The target is a stress-response A/B barrel domain-containing protein from Hyphomicrobiales.

Target sequence, possibly one domain of the protein: MQHMAVFNLRYAPESSEEASFIKTIEYLGTLQGVKNYKVWRQTGAQADFAFAISMEFETVADFRSYMLNEDHLNFAYDKWYPHIRNSMDINLEEMTDKEVGRP

Starting nanobody, numbered sequentially along the chain: QVQLQESGGGLVQAGGSLRLSCAASGSISSDDLMGWYRQAPGKEREFVAGIIGGIITKYADSVKGRFTISRDNAKNTVYLQMNSLKPEDTAVYYCAVVFFEDLPENTEDPKGYHYWGQGTQVTVSS

The two are predicted to dock like this:
């Protein structure tokens, strides 16, 4: 399954605080169960969010374990929410071949 | 303007349990940080537990596994379930709130909080 968060920071674009935060969130890619971790910059002209992170989990159970893991909770509390102006979580499961009509 | 009212303190023997409540009046969002701090005689006020959004929680190392913070967003009330209480848990317990838009970079520093309750005494006898 795919987990994404799209977000804006409380800092001016291209500030040292922005650069520091982008480096800090690399930590999330080291947490148990996280695969294919990426940090993205928005390039669309009329988008609501300037940045994104994306990660994958082998199972929904692995994602649930990540969400409840103390290291993730502490990071979200200490290092994520104090710097976020607004965000939206996007949690996706790939539709099966049957669901989309593939044989 | 936010007003906070703690309740549930009291005297308990070591190994016992207490449940603290903190009712917030005023405009509080589910995104706002609510937390518990405590102050023992002759000591500085210290972080106990905090909650953002109802599921993002943090605990001081001294209380992990024994205390549980929870929040009822419909009632704007935060709870602290305290189990396996020890004499060193004896303190005045304070509820605190900071609006999401005003979150300090150090969310455990009591100087970053502007809204505090009056406190409720917890006394744990040996």
């Amino acid at each position: 399954m795919q987990h994404m968060a799209v977000f804006n920071l409380r800092y001016a674009p291209e500030s040292s605080e922005e650069a520091s935060f982008i480096k800090t969130i690399e930590y999330l890619g080291t947490l148990q169960g996280v695969k294919n971790y990426k940090v993205w910059r928005q390039t669309g002209a009329q988008a609501d969010f300037a940045f994104a992170i994306s990660m994958e989990f082998e199972t929904v159970a692995d994602f649930r374990s990540y969400m409840l893991n103390e290291d993730h909770l502490n990071f979200a509390y200490d290092k994520w929410y104090p710097h976020i102006r607004n965000s939206m979580d996007i949690n996706l499961e790939e539709m099966t071949d049957k669901e989309v009509g593939r044989p | 303007q936010v007003q906070l009212q703690e309740s549930g303190g009291g005297l308990v023997q070591a190994g016992g349990s207490l449940r603290l409540s903190c009712a917030a009046s005023g405009s509080i969002s589910s995104d706002d940080l609510m937390g518990w701090y405590r102050q023992a005689p002759g000591k500085e006020r210290e972080f106990v537990a905090g909650i953002i959004g109802g599921i993002i929680t943090k605990y001081a190392d001294s209380v992990k596994g024994r205390f549980t913070i929870s929040r009822d967003n419909a009632k704007n009330t935060v709870y602290l379930q305290m189990n396996s209480l020890k004499p060193e848990d004896t303190a005045v317990y304070y509820c605190a709130v900071v609006f999401f838009e005003d979150l300090p970079e150090n969310t455990e520093d009591p100087k970053g909080y502007h809204y505090w309750g009056q406190g409720t005494q917890v006394t744990v006898s040996s």

All structures and binding effects here are computed rather than measured, so they may be mistaken.

The first candidate makes two substitutions in the nanobody's CDR3, F100→L and T107→V. Swapping them in is predicted to leave a much weaker binder than the parent sequence, meaning the best design so far. In the parent, F100 rests against target Y81 and I84 while its backbone hydrogen-bonds to target R10, and T107 lies against target Y77 and P82. The candidate cannot be placed reliably on the target, so there are no new contacts to compare. Leucine gives up a broad aromatic face and valine gives up a hydroxyl. Either loss could matter, and neither substitution is kept.

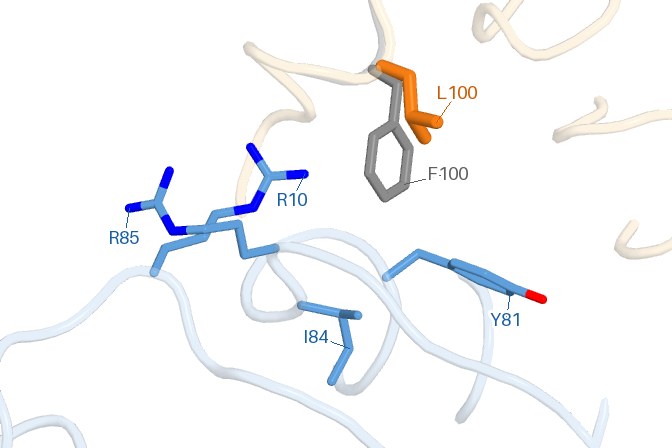
F100→L laid onto the parent's pose near target R10, Y81, I84 and R85, with the old side chain gray, the new one orange and the target's residues blue. Here and below, any dashes link polar atoms that lie close in one sampled model; the text goes by what most predictions agree on, which may be fewer bonds.

Next is L33→F, in CDR1. Against the parent sequence, this variant loses on predicted affinity. L33 sits against the ring of target Y77, and with phenylalanine there the model finds no dependable binding arrangement. Pairing one aromatic ring with another can be favorable, but only if there is room. The likely reading is that leucine already fills the space and a larger, stiffer side chain crowds it. L33 stays.

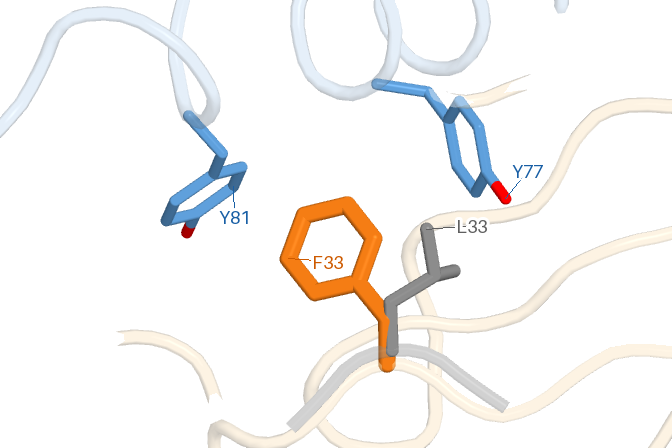
L33→F beside target Y77 and Y81.

T57→P, in CDR2, greatly weakens predicted binding. The threonine only grazes target L73, N74 and Y77, yet the proline version has no well-defined position on the target. Such light contacts hardly explain so large a loss. Proline removes the backbone NH and restricts the chain's shape, so it may disturb the neighboring binder residues I56 and K58, both of which make substantial contact with the target. The substitution is dropped.

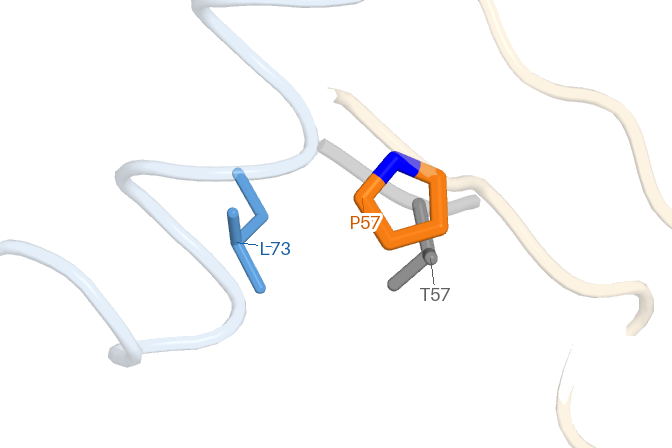
T57→P with target L73.

Another candidate combines I52→V and I55→V in CDR2, and is expected to be a far weaker binder. In the parent, I52 presses against target Y77 and Y81, while I55 just reaches target L73. Each valine is one carbon smaller than the residue it replaces, and together they leave the modelled complex uncertain. Shorter side chains plausibly leave gaps against this hydrophobic surface, although the pair does not reveal which position matters more. Both isoleucines remain.

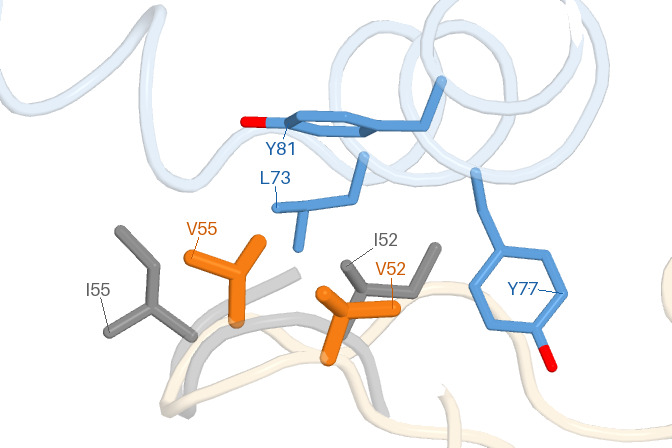
I52→V and I55→V laid onto the parent's pose, with target L73, Y77 and Y81.

The variant with G50→S in CDR2 and F100→Y in CDR3 loses heavily to the parent on predicted affinity. Binder G50 lies at the fringe of target Y77, and F100 covers target Y81 and I84. No reliable complex emerges for the variant. Serine adds a side chain where there was none, and tyrosine adds a polar hydroxyl to a ring in a largely nonpolar setting. Either could be hard to accommodate, and both are discarded.

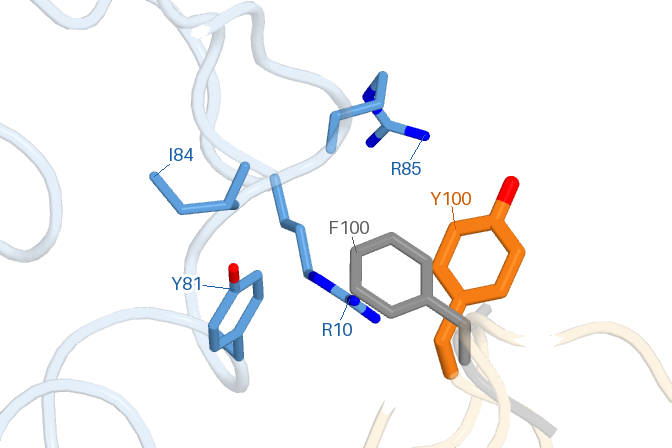
F100→Y laid onto the parent's pose, with target R10, Y81, I84 and R85.

G50→K on its own sharply weakens modelled binding. The glycine's slight contact with target Y77 gives way to a complex too uncertain to interpret. Lysine might look like a partner for the nearby target D78, but the binder's K58 already forms a salt bridge with that residue. Glycine probably serves here by leaving room for the tyrosine or by permitting a particular backbone shape, so the parent is retained.

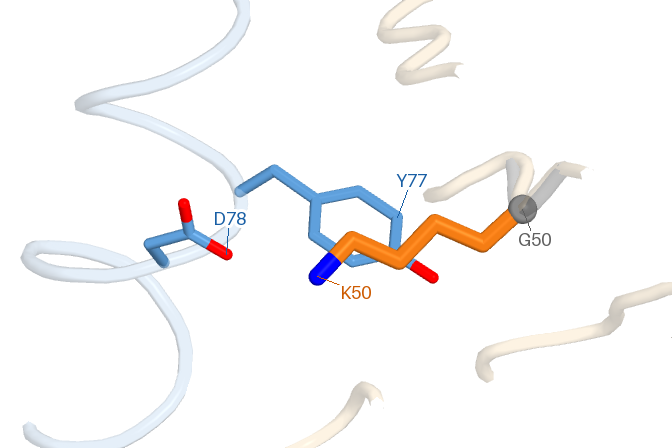
G50→K laid onto the parent's pose, with target Y77 and D78.

Swapping in E105→N, in CDR3, gives a predicted weaker binder. The parent's glutamate hydrogen-bonds to target Y11 and lies against target H83. Asparagine, which is shorter and uncharged, makes only glancing contact with target Y11, D78, P82 and H83. It appears to surrender the glutamate's interactions without offering much nonpolar surface in exchange. E105 is left in place.

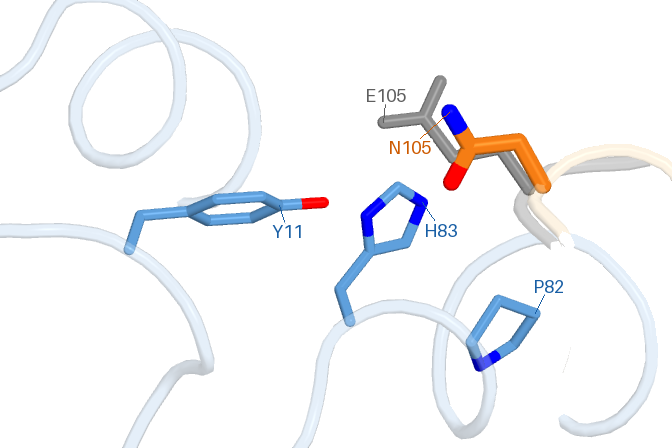
E105→N near target Y11, P82 and H83.

With I56→L in CDR2 and F100→W in CDR3, the next candidate falls far behind the parent on computed affinity. I56 nestles against target A76, Y77 and Y81, and F100 also meets Y81, along with I84. The variant has no trustworthy placement. Leucine has the same volume as isoleucine but branches at a different carbon, while tryptophan is considerably larger than phenylalanine, so either could spoil the fit around Y81. Neither is kept. Leucine, tyrosine and tryptophan at position 100 have each come with a second substitution, which makes the case for phenylalanine suggestive rather than settled.

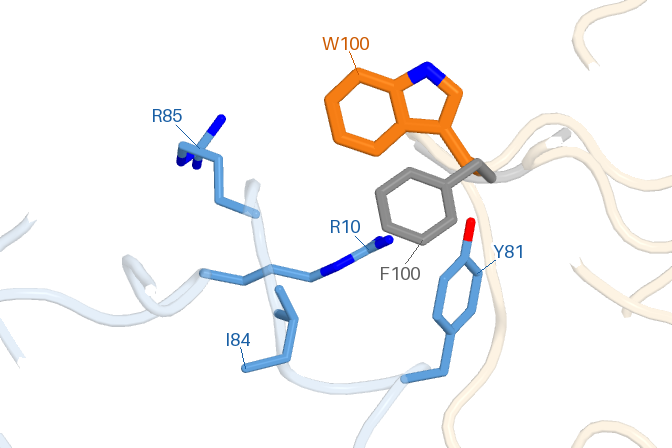
F100→W with target R10, Y81, I84 and R85.

D102→W together with Y113→D, both in CDR3, severely weakens predicted binding. In the parent, D102 skims target R10 and Y113 skims target Y77. The model cannot settle on a complex for the variant, and those faint contacts do not explain why. One possibility is that adding a bulky ring at one position and trading a ring for a charge at another changes how the long loop folds. The pair is set aside.

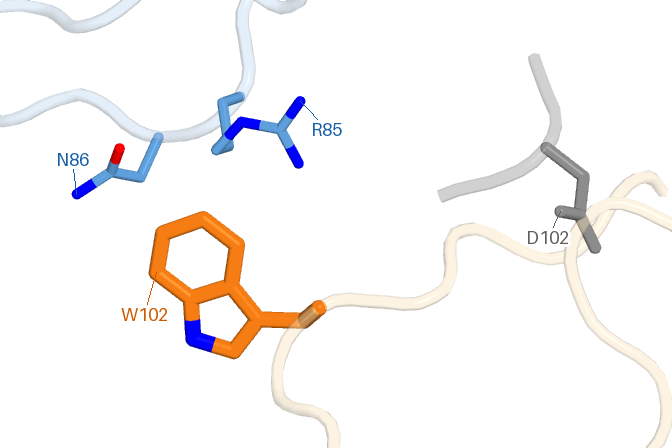
D102→W laid onto the parent's pose, with target R85 and N86.

Putting in T57→M in CDR2 and E105→R in CDR3 is expected to leave a much weaker binder. T57 has only marginal contact with target L73, N74 and Y77, whereas E105 engages target Y11 and H83. Again, the variant's position on the target is unresolved. Arginine reverses the charge and cannot accept a hydrogen bond as glutamate does, while methionine replaces a short, branched residue with a long, flexible one. Their effects cannot be separated, and the parent stands.

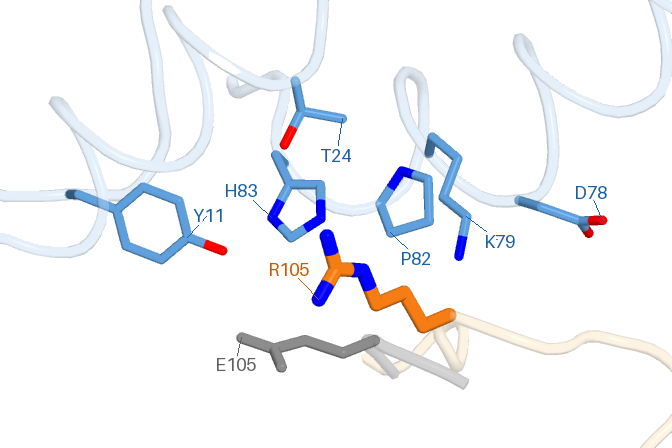
E105→R among target Y11, T24, D78, K79, P82 and H83.

The variant with I55→F in CDR2 and E101→R in CDR3 wins against the parent on predicted affinity. Where I55 only brushed target L73, F55 now lies firmly against both M67 and L73. Methionine and leucine make good nonpolar partners for an aromatic ring. At position 101, the backbone hydrogen bond to target R10 survives the charge reversal, as it can when the side chain takes no part in the bond. The added hydrophobic contact is the visible difference, but neither substitution is tested alone, so the credit belongs to the pair. This becomes the parent sequence.

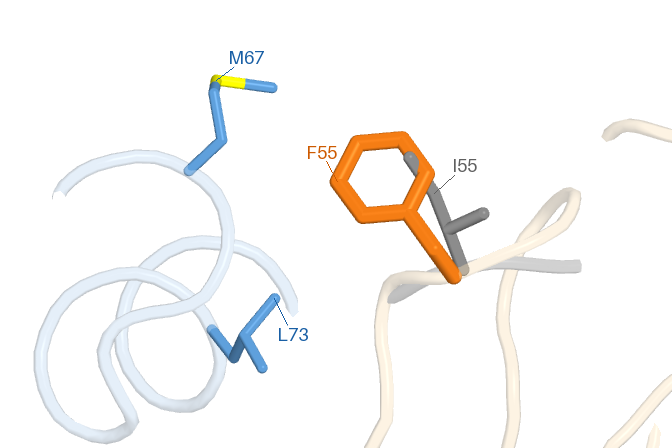
I55→F beside target M67 and L73.

L103→I, in CDR3, strengthens predicted binding over the new parent. Leucine rests on target Y81 and P82. Isoleucine keeps the P82 contact, loses the close fit to Y81 and gains a backbone hydrogen bond to target R10. Since that bond comes from the main chain, the side chain presumably acts indirectly: branching closer to the backbone may favor a loop shape that lines up with R10. I103 is carried forward.

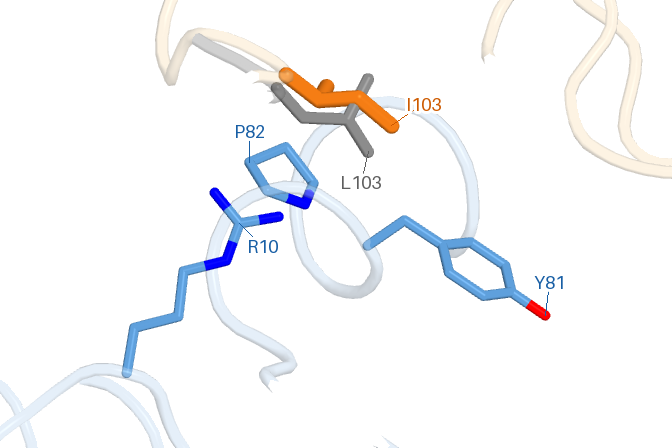
L103→I with target R10, Y81 and P82.

Swapping in I51→A and F55→Y, both in CDR2, leaves a weaker binder in the prediction. The contacts do not account for this. A51 grazes target Y77 just as I51 does, and Y55 meets target M67 and L73 just as F55 does. The tyrosine hydroxyl may be poorly suited to that nonpolar patch, or alanine may remove internal support for the loop. The parent keeps I51 and F55.

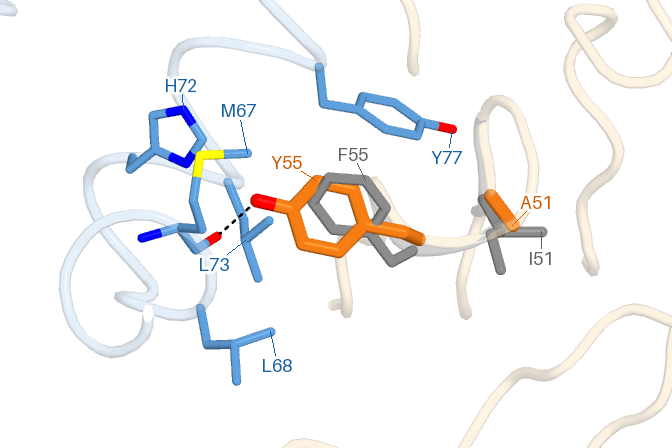
F55→Y and I51→A with target M67, L68, H72, L73 and Y77.

The F99→Y variant, changed in CDR3, roughly ties with the parent on predicted affinity. Neither ring makes lasting contact with the target, which fits an added hydroxyl having little effect. Elsewhere, binder E108 no longer sits close to the like-charged target D78, but easing that potential repulsion brings no clear gain. The parent sequence is unchanged.

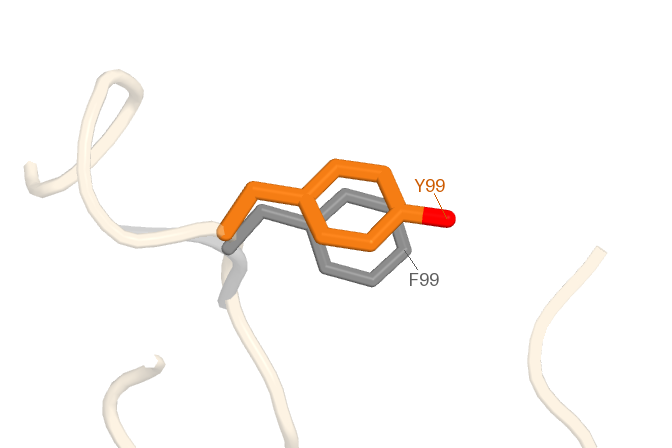
F99→Y, with no target residue close enough to be drawn.

F99→Y combined with E105→L strengthens predicted binding. Y99 again makes no lasting contact, and the E108 approach to target D78 again disappears. In the current parent, E105 lies against target H83 but no longer shows its hydrogen bond to Y11. Its replacement, leucine, lightly touches target Y11, D78, P82 and H83. Because F99→Y alone is about neutral, the gain probably comes from leucine, at least in this combination.

The contacts alone do not explain it, since asparagine touches the same residues and fares worse in the starting design. Leucine may offer a more suitable nonpolar surface beside the rings of Y11, P82 and H83, and glutamate may be cheaper to replace once its hydrogen bond is gone. Both substitutions enter the parent sequence.

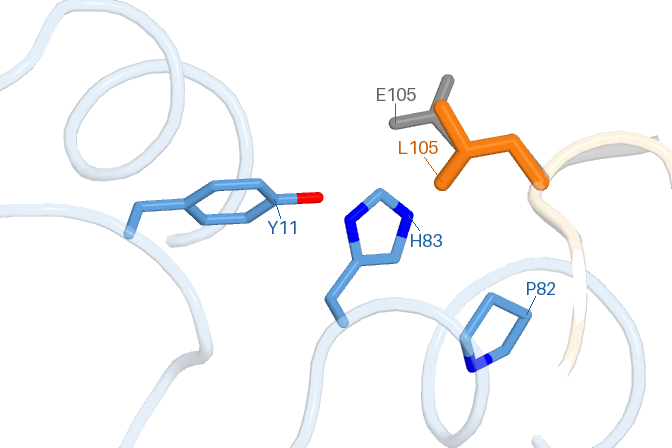
E105→L near target Y11, P82 and H83.

A candidate with G50→A and I51→L in CDR2 is predicted to be a far weaker binder. Both original residues sit at the edge of target Y77, and the variant yields no credible docked arrangement. Leucine could alter the loop's internal packing. Alanine adds only a methyl group, but the result agrees with the serine and lysine candidates in suggesting that position 50 has little tolerance for a side chain. Neither substitution is adopted.

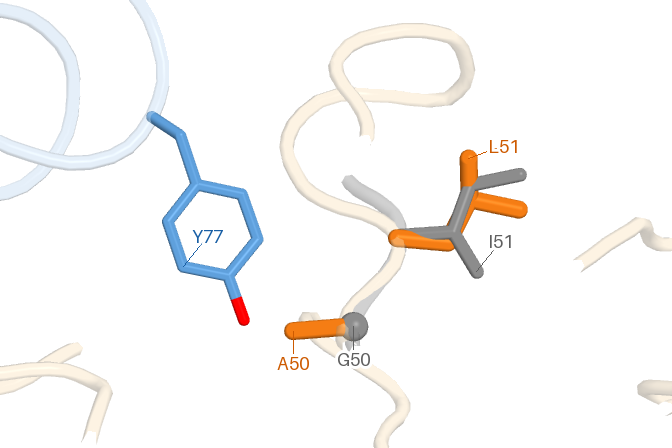
G50→A and I51→L laid onto the parent's pose, with target Y77.

The best design overall carries I55→F, F99→Y, E101→R, L103→I and E105→L. It has a confidently modelled interface and is predicted to bind far better than the starting nanobody.

Final sequence: QVQLQESGGGLVQAGGSLRLSCAASGSISSDDLMGWYRQAPGKEREFVAGIIGGFITKYADSVKGRFTISRDNAKNTVYLQMNSLKPEDTAVYYCAVVYFRDIPLNTEDPKGYHYWGQGTQVTVSS

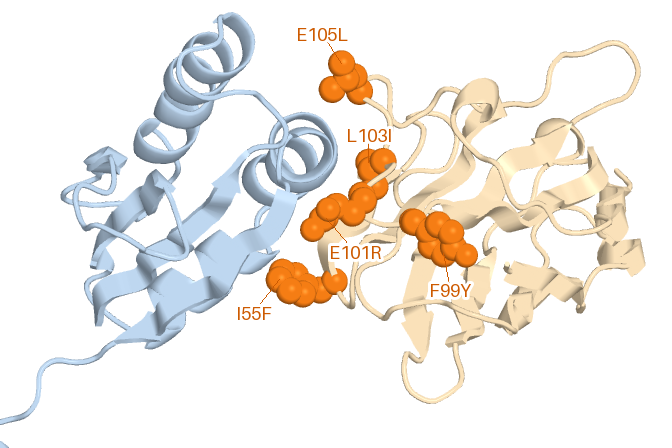
The final complex, with the target pale blue, the binder pale orange and the side chains that differ from the start shown as orange spheres.

The predictions favor a binder that fits closely around the target's helical Y77 and Y81. Medium-sized aliphatic side chains do this at binder positions 33, 52 and 56, while F100 covers Y81 and I84. Beside that core, the modelled interface favors a nonpolar ring at 55 for target M67 and L73, isoleucine at 103 against P82, and probably leucine at 105 near Y11 and H83.

The polar anchors in the final model are salt bridges from binder K58 to target D78 and from framework K64 to target E70, along with a hydrogen bond from binder T107 to D78. Target R10 is held by the backbone of binder residues 100, 101 and 103, so loop shape seems more important there than a matching charge.

The predictions argue against a side chain at 50, phenylalanine at 33, proline at 57 and asparagine at 105. With less certainty, because the substitutions come in pairs, they also discourage shrinking the CDR2 hydrophobic residues or replacing I56 or F100.